# A nanobody against a Cro/Cl family regulator

The target is a Cro/Cl family transcriptional regulator from Pseudomonadota.

Target sequence: MDALSRAVEIAKGQAALASAIGVKQQHVWNWLSRGRVPAEHCPAIERATAGAVRCEELRPDVAWGVLREQVEPTPEPAKAGA

Starting nanobody, numbered sequentially rather than by an antibody scheme: EVQLVESGGGLVQPGGSLRLSCVGSGRTSSIISTGWYRQAPGQEPEFLARILDTGKIYYADSVKGRFTISRDLAKSTVYLQMDYLKPEDTAVYYCNALGSEGFRQAWGQGTQVTVSS

Backbone model:
């Protein structure tokens, strides 16, 4: 499964995803080429896709469960720019 | 700005069907994808389905085969057809639109779906 490719499609392009998460398009291109997303960028990608692509899909080797247990789920719809 | 309003929720028996509607208004031409989510009390929000402006569709495994996302572009409306409903489908259902400029999200206020005998 290529979760990053799905995120790119949802955001409508590599440049659009990069802009949404605050990196350069070249960074997104590099991650696609290597097949590996830096863990530090996974939460922003999850937010940028409104949760359609999750950190666990992007980096299944990272123990995201610990981080999610510390933060109660947020049922409130995300605000733009929050 | 984009505003979204969900409708179509209600009480339904197990095995029944509902169709939810998500009507957009405002700058709807800037929407690049629309999706459906749900949240039951005490649980994390769950992604269900998303339709891209290209027409490509993604479903969560938990609802694939039972839920169908569709759209009517002329009405700026995205639908979620829910079939074979189960008590565990009980939740507040939300629609979400992602925008093209400056990454913008819009969420609806939610519509309650209750599946109970």
């Amino acid at each position: 499964m290529d979760a990053l490719s799905r995120a790119v499609e949802i955001a409508k392009g590599q440049a659009a995803l990069a802009s949404a998460i605050g990196v350069k398009q070249q960074h997104v291109w590099n991650w696609l080429s290597r097949g590996r997303v830096p863990a530090e960028h996974c939460p922003a990608i999850e937010r940028a896709t409104a949760g359609a692509v999750r950190c666990e899909e992007l980096r299944p080797d990272v123990a995201w469960g610990v981080l999610r247990e510390q933060v109660e789920p947020t049922p409130e719809p995300a605000k733009a720019g929050a | 700005e984009v505003q979204l309003v969900e409708s179509g929720g209600g009480l339904v028996q197990p095995g029944g069907s509902l169709r939810l509607s998500c009507v957009g208004s405002g700058r709807t031409s800037s929407i690049i994808s629309t999706g459906w989510y749900r949240q039951a009390p005490g649980q994390e929000p769950e992604f269900l389905a998303r339709i891209l402006d290209t027409g490509k569709i993604y479903y969560a495994d938990s609802v694939k085969g039972r839920f169908t996302i569709s759209r009517d572009l002329a009405k700026s409306t995205v639908y979620l057809q829910m079939d074979y409903l189960k008590p565990e489908d009980t939740a507040v259902y939300y629609c979400n639109a992602l925008g093209s400029e400056g990454f913008r999200q819009a969420w609806g206020q939610g519509t309650q779906v209750t599946v109970s005998s």

Every structure and outcome here is a computed prediction, and none has been tested by experiment.

## The CDR2 and CDR3 loops

What happens when Y58E puts an acid in place of a tyrosine in the binder's CDR2? Predicted affinity is lower than for the starting design, our baseline. The mutation trades an aromatic ring for a negative charge, but neither sequence settles into a reliable binding pose, so no contact can be blamed.

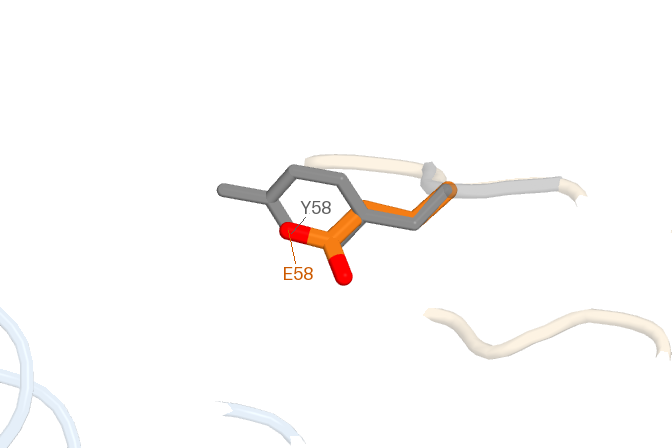
Y58E, with the old binder laid onto the new pose and no target residue near enough to draw; in close-ups the old side chain is gray, the new one orange and target residues blue. Dashes in these pictures mark polar contacts in a single prediction; the discussion ignores those that don't recur across predictions.

How about removing a charge from the same loop, with D53S? The modelled interface deteriorates. Serine is small and polar but lacks aspartate's carboxylate, and with both poses uncertain we cannot tell what that group was doing.

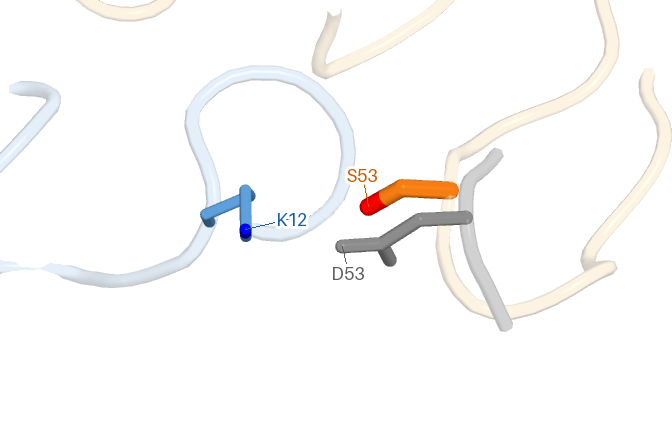
D53S, shown with the target's Lys12.

Does S100M, which gives the binder's CDR3 a longer, greasier side chain, change the picture? It brings a predicted loss. The nanobody still has no dependable position on the target, so contacts offer no explanation.

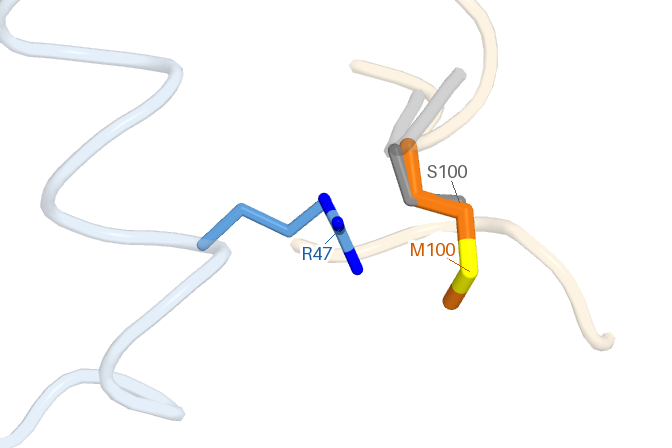
S100M with the target's Arg47, the old binder laid onto the new pose.

Suppose binder position 58 stays uncharged but shrinks, as in Y58V? Predicted affinity falls again. The pose remains unresolved, although two quite different replacements doing worse hints that the tyrosine is useful.

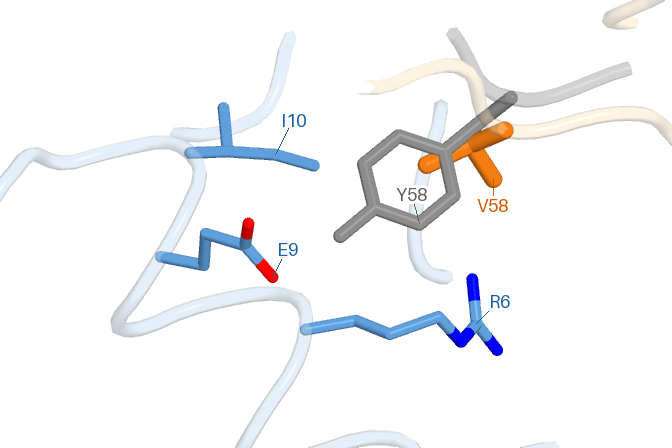
Y58V, shown with the target's Arg6, Glu9 and Ile10.

What if D53E keeps the binder's negative charge and extends it by one carbon? This is a predicted loss too. Neither acid yields a trustworthy complex in this background, which leaves the cause open.

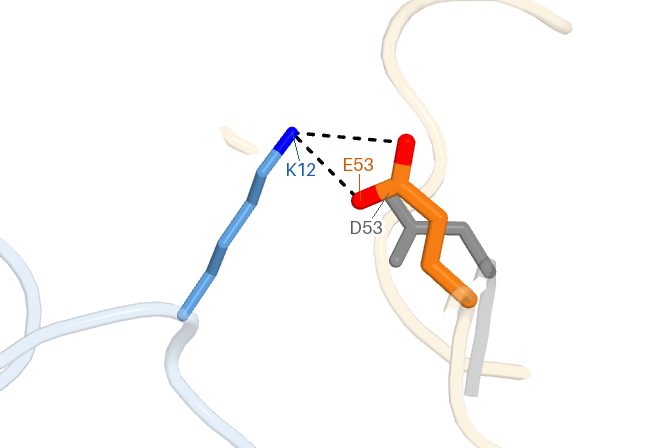
D53E, shown with the target's Lys12.

What does Q105I do in CDR3? The modelled interface deteriorates. Isoleucine cannot make the hydrogen bonds of a glutamine side chain, but without a credible pose that explanation is only a guess.

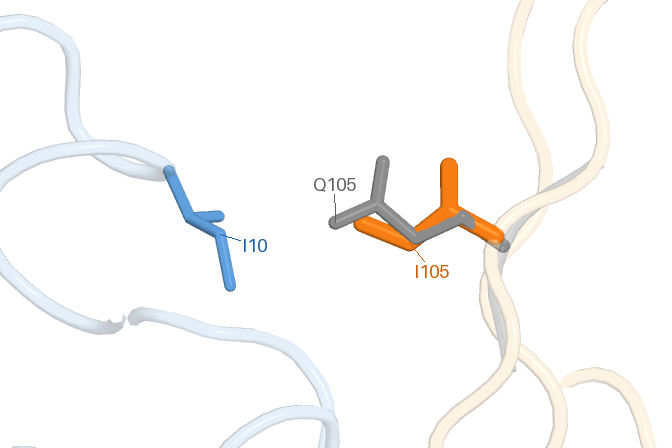
Q105I with the target's Ile10, the old binder laid onto the new pose.

And R50N, which replaces a long, positive CDR2 side chain with a short, neutral amide? Predicted affinity is about the same, and the pose is no clearer. The starting design remains the baseline.

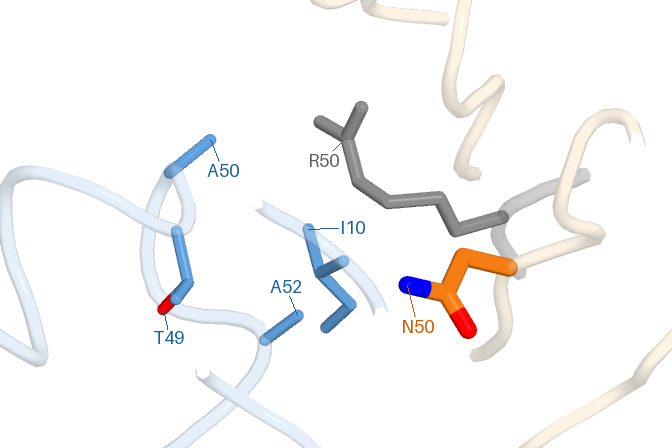
R50N, shown with the target's Ile10, Thr49, Ala50 and Ala52.

What comes of F103M, an exchange of one hydrophobic residue for another in CDR3? The predicted gain is large, and this variant becomes the baseline. The phenylalanine version had no reliable pose. Now there is one, with the binder's Met103 nestled against the target's Ile10, Ala11, Leu17, Ala20, Ala48 and Thr49.

These helical residues form a mostly nonpolar pocket. A plausible reading is that slender, flexible methionine can follow its shape where a rigid ring cannot, and so anchors the whole nanobody.

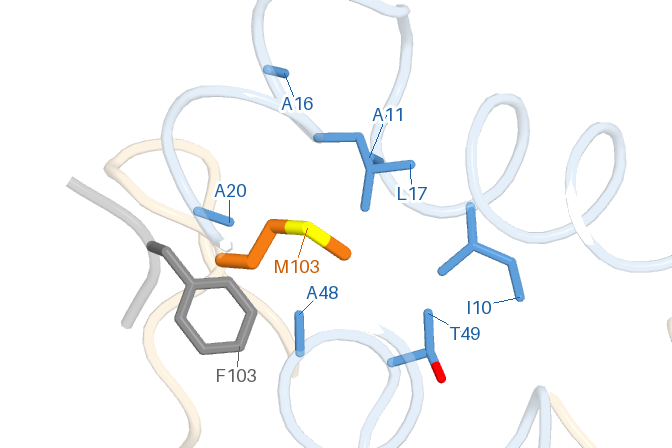
F103M, shown with the target's Ile10, Ala11, Ala16, Leu17, Ala20, Ala48 and Thr49.

## CDR1 beside the target's Ile10

Ser33, in the binder's CDR1, only grazes the target's Ile10, so what follows from S33P? Predicted affinity is much lower, and the pose is no longer reliable. Proline restricts the backbone and removes its amide hydrogen, which may distort the loop.

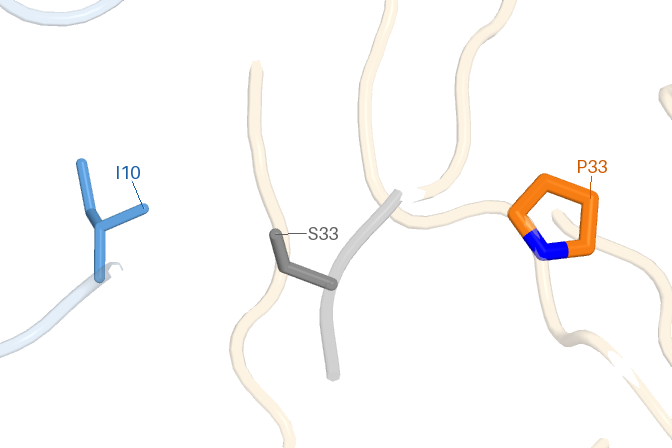
S33P with the target's Ile10, the variant laid onto the earlier design's pose.

How does a flexible side chain fare there, in S33M? It also gives a large predicted loss, and the light touch on Ile10 gives way to an uncertain pose. Methionine may simply be too big. Taken together, the two variants suggest a tight spot that suits a small residue with an ordinary backbone, however little contact it makes.

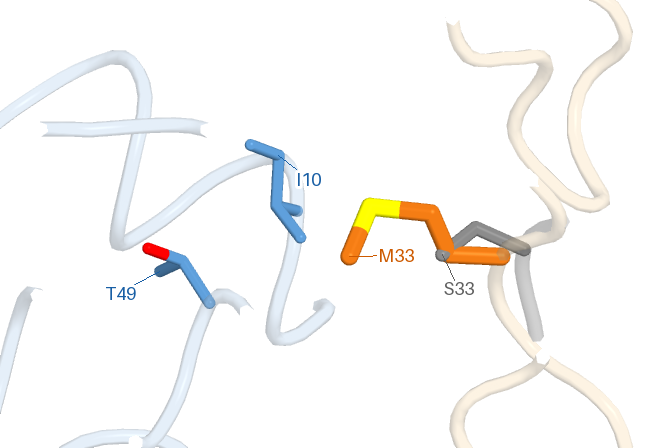
S33M with the target's Ile10 and Thr49, the variant laid onto the earlier design's pose.

## Around the target's Lys12 and Arg47

What does D53E do now that the binder carries Met103? The modelled interface improves, and Glu53 joins the baseline. Both Asp53 and Glu53 lie against the target's Lys12 and form a salt bridge with it. Elsewhere, the binder's framework residue Trp107 shifts from the target's Pro77 to Lys79.

The longer acid may meet the lysine more comfortably, though the contacts do not establish that. The same mutation was a predicted loss earlier, so its value evidently depends on the rest of the binder, perhaps on first having an anchored pose.

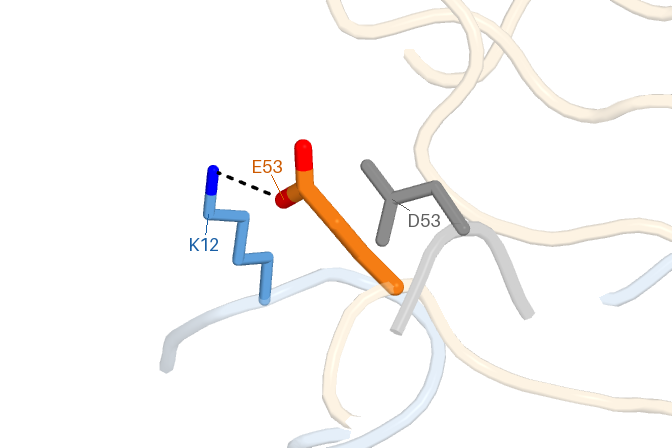
D53E in the Met103 background, shown with the target's Lys12.

Where does Q105R lead, with a longer, positively charged residue in CDR3? The modelled interface deteriorates sharply. The binder's Gln105 hydrogen-bonds to the backbone of the target's Arg47 and rests against Ala50, whereas the arginine variant has no dependable pose.

Extra length and a positive charge near Arg47 could both be unwelcome. Since isoleucine also did worse, albeit in the starting background, the position seems to prefer a neutral, polar side chain of glutamine's size.

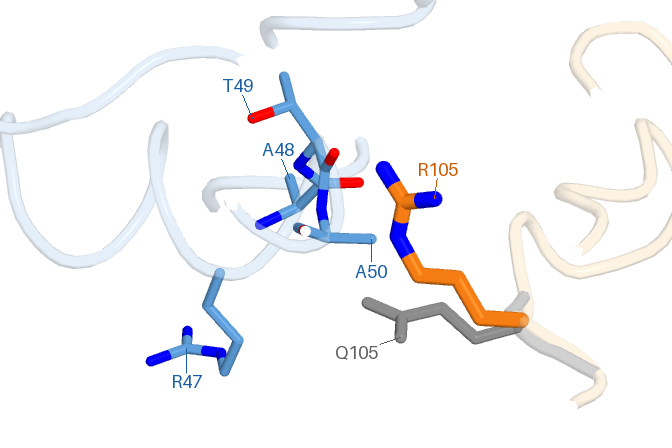
Q105R with the target's Arg47, Ala48, Thr49 and Ala50, the variant laid onto the earlier design's pose.

## The helix bearing Glu9 and Ile10, and the edge of CDR3

What is the effect of R50I, which makes this CDR2 position hydrophobic? Predicted affinity is higher, and Ile50 is carried into the baseline. The binder's arginine already leans on the target's Ile10, and isoleucine keeps that same partner.

The likely benefit is a better chemical match, with hydrocarbon against hydrocarbon and no charge to bury. Asparagine also removed the charge and made no real difference, which fits a preference for nonpolar character. That comparison is weak, however, because it was made before the binder had a settled pose.

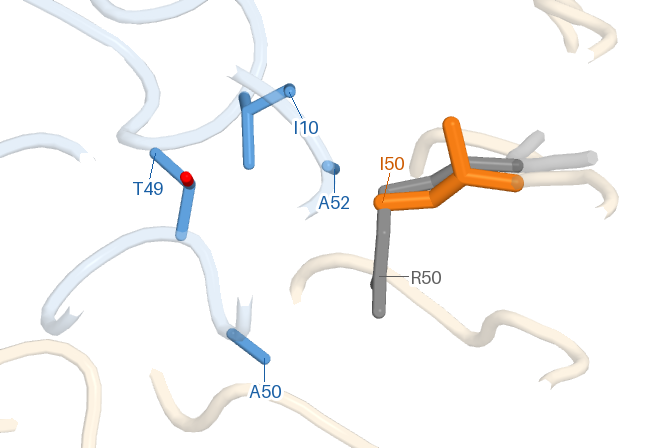
R50I, shown with the target's Ile10, Thr49, Ala50 and Ala52.

What about a larger ring at binder position 58, through Y58W? The modelled interface is essentially as good as before, and the baseline keeps its tyrosine. Tyr58 lies against the target's Arg6 and hydrogen-bonds to Glu9. Trp58 loses that bond but spreads over Arg6, Glu9 and Ile10, while the binder's Gln39 picks up a contact with the target's Pro75.

Broader packing may roughly offset the missing hydrogen bond. Alongside the earlier predicted losses with glutamate and valine, this suggests that an aromatic ring suits the site.

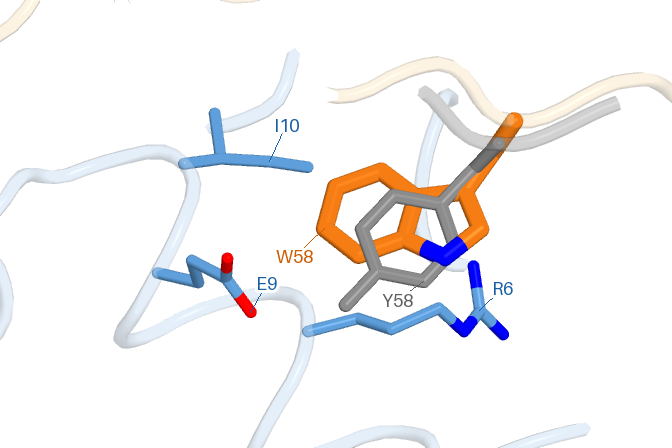
Y58W, shown with the target's Arg6, Glu9 and Ile10.

Does it matter if R104Y alters the binder residue next to Met103? It does, with a predicted loss. Neither arginine nor tyrosine keeps a steady contact with the target, so direct interactions do not explain it. An effect on the shape of CDR3 or on overall charge is possible.

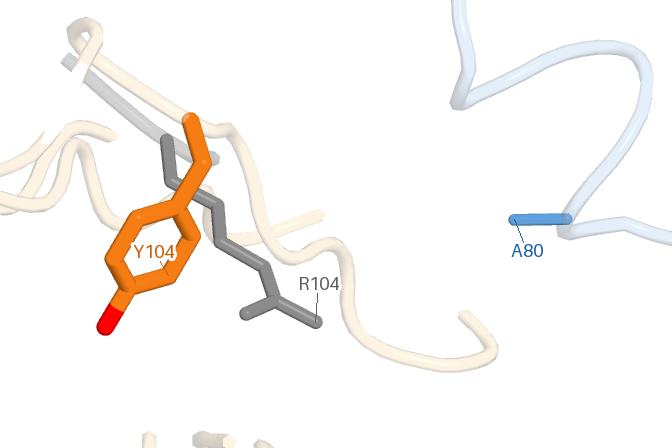
R104Y, shown with the target's Ala80.

What happens when L52A trims a CDR2 side chain to a methyl group? Predicted affinity drops steeply. The binder's Leu52 covers the target's Glu9 and Ile10, and with alanine the pose becomes unreliable. Alanine presumably cannot reach across this stretch of helix, leaving a gap in the nonpolar packing around Ile10.

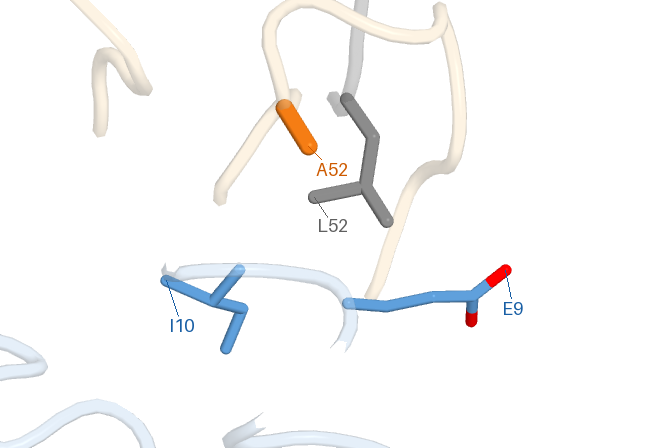
L52A, shown with the target's Glu9 and Ile10.

## The whole interface

The best design combines F103M, D53E and R50I. Its predicted affinity is far higher than that of the starting nanobody, and its interface is modelled with confidence.

Final sequence: EVQLVESGGGLVQPGGSLRLSCVGSGRTSSIISTGWYRQAPGQEPEFLAIILETGKIYYADSVKGRFTISRDLAKSTVYLQMDYLKPEDTAVYYCNALGSEGMRQAWGQGTQVTVSS

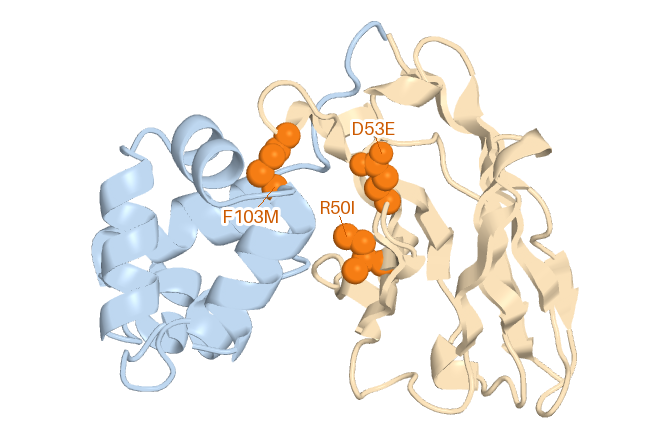
The whole final complex, with the target pale blue, the binder pale orange and the side chains that differ from the start shown as orange spheres.

So what does this target want from a binder? Above all, the predictions favor methionine at binder position 103, reaching into the pocket formed by the target's Ile10, Ala11, Leu17, Ala20, Ala48 and Thr49. They also favor substantial aliphatic side chains against Ile10, supplied by the binder's Ile50 and Leu52.

Around that core, they favor an acid at binder position 53 facing the target's Lys12, preferably glutamate once Met103 is present. Position 58 suits an aromatic ring beside the target's Arg6 and Glu9, and position 105 suits glutamine, bonded to the backbone of Arg47. Further modelled contacts, never varied here, include a salt bridge from the binder's Lys56 to Glu9 and a hydrogen bond from its Tyr37 to the backbone of Ala50.

The predictions argue against the original phenylalanine at binder position 103, proline or a long side chain at 33, trimming Leu52 to alanine, and arginine or isoleucine at 105. They also favor keeping Arg104 over tyrosine, even though it has no steady partner on the target.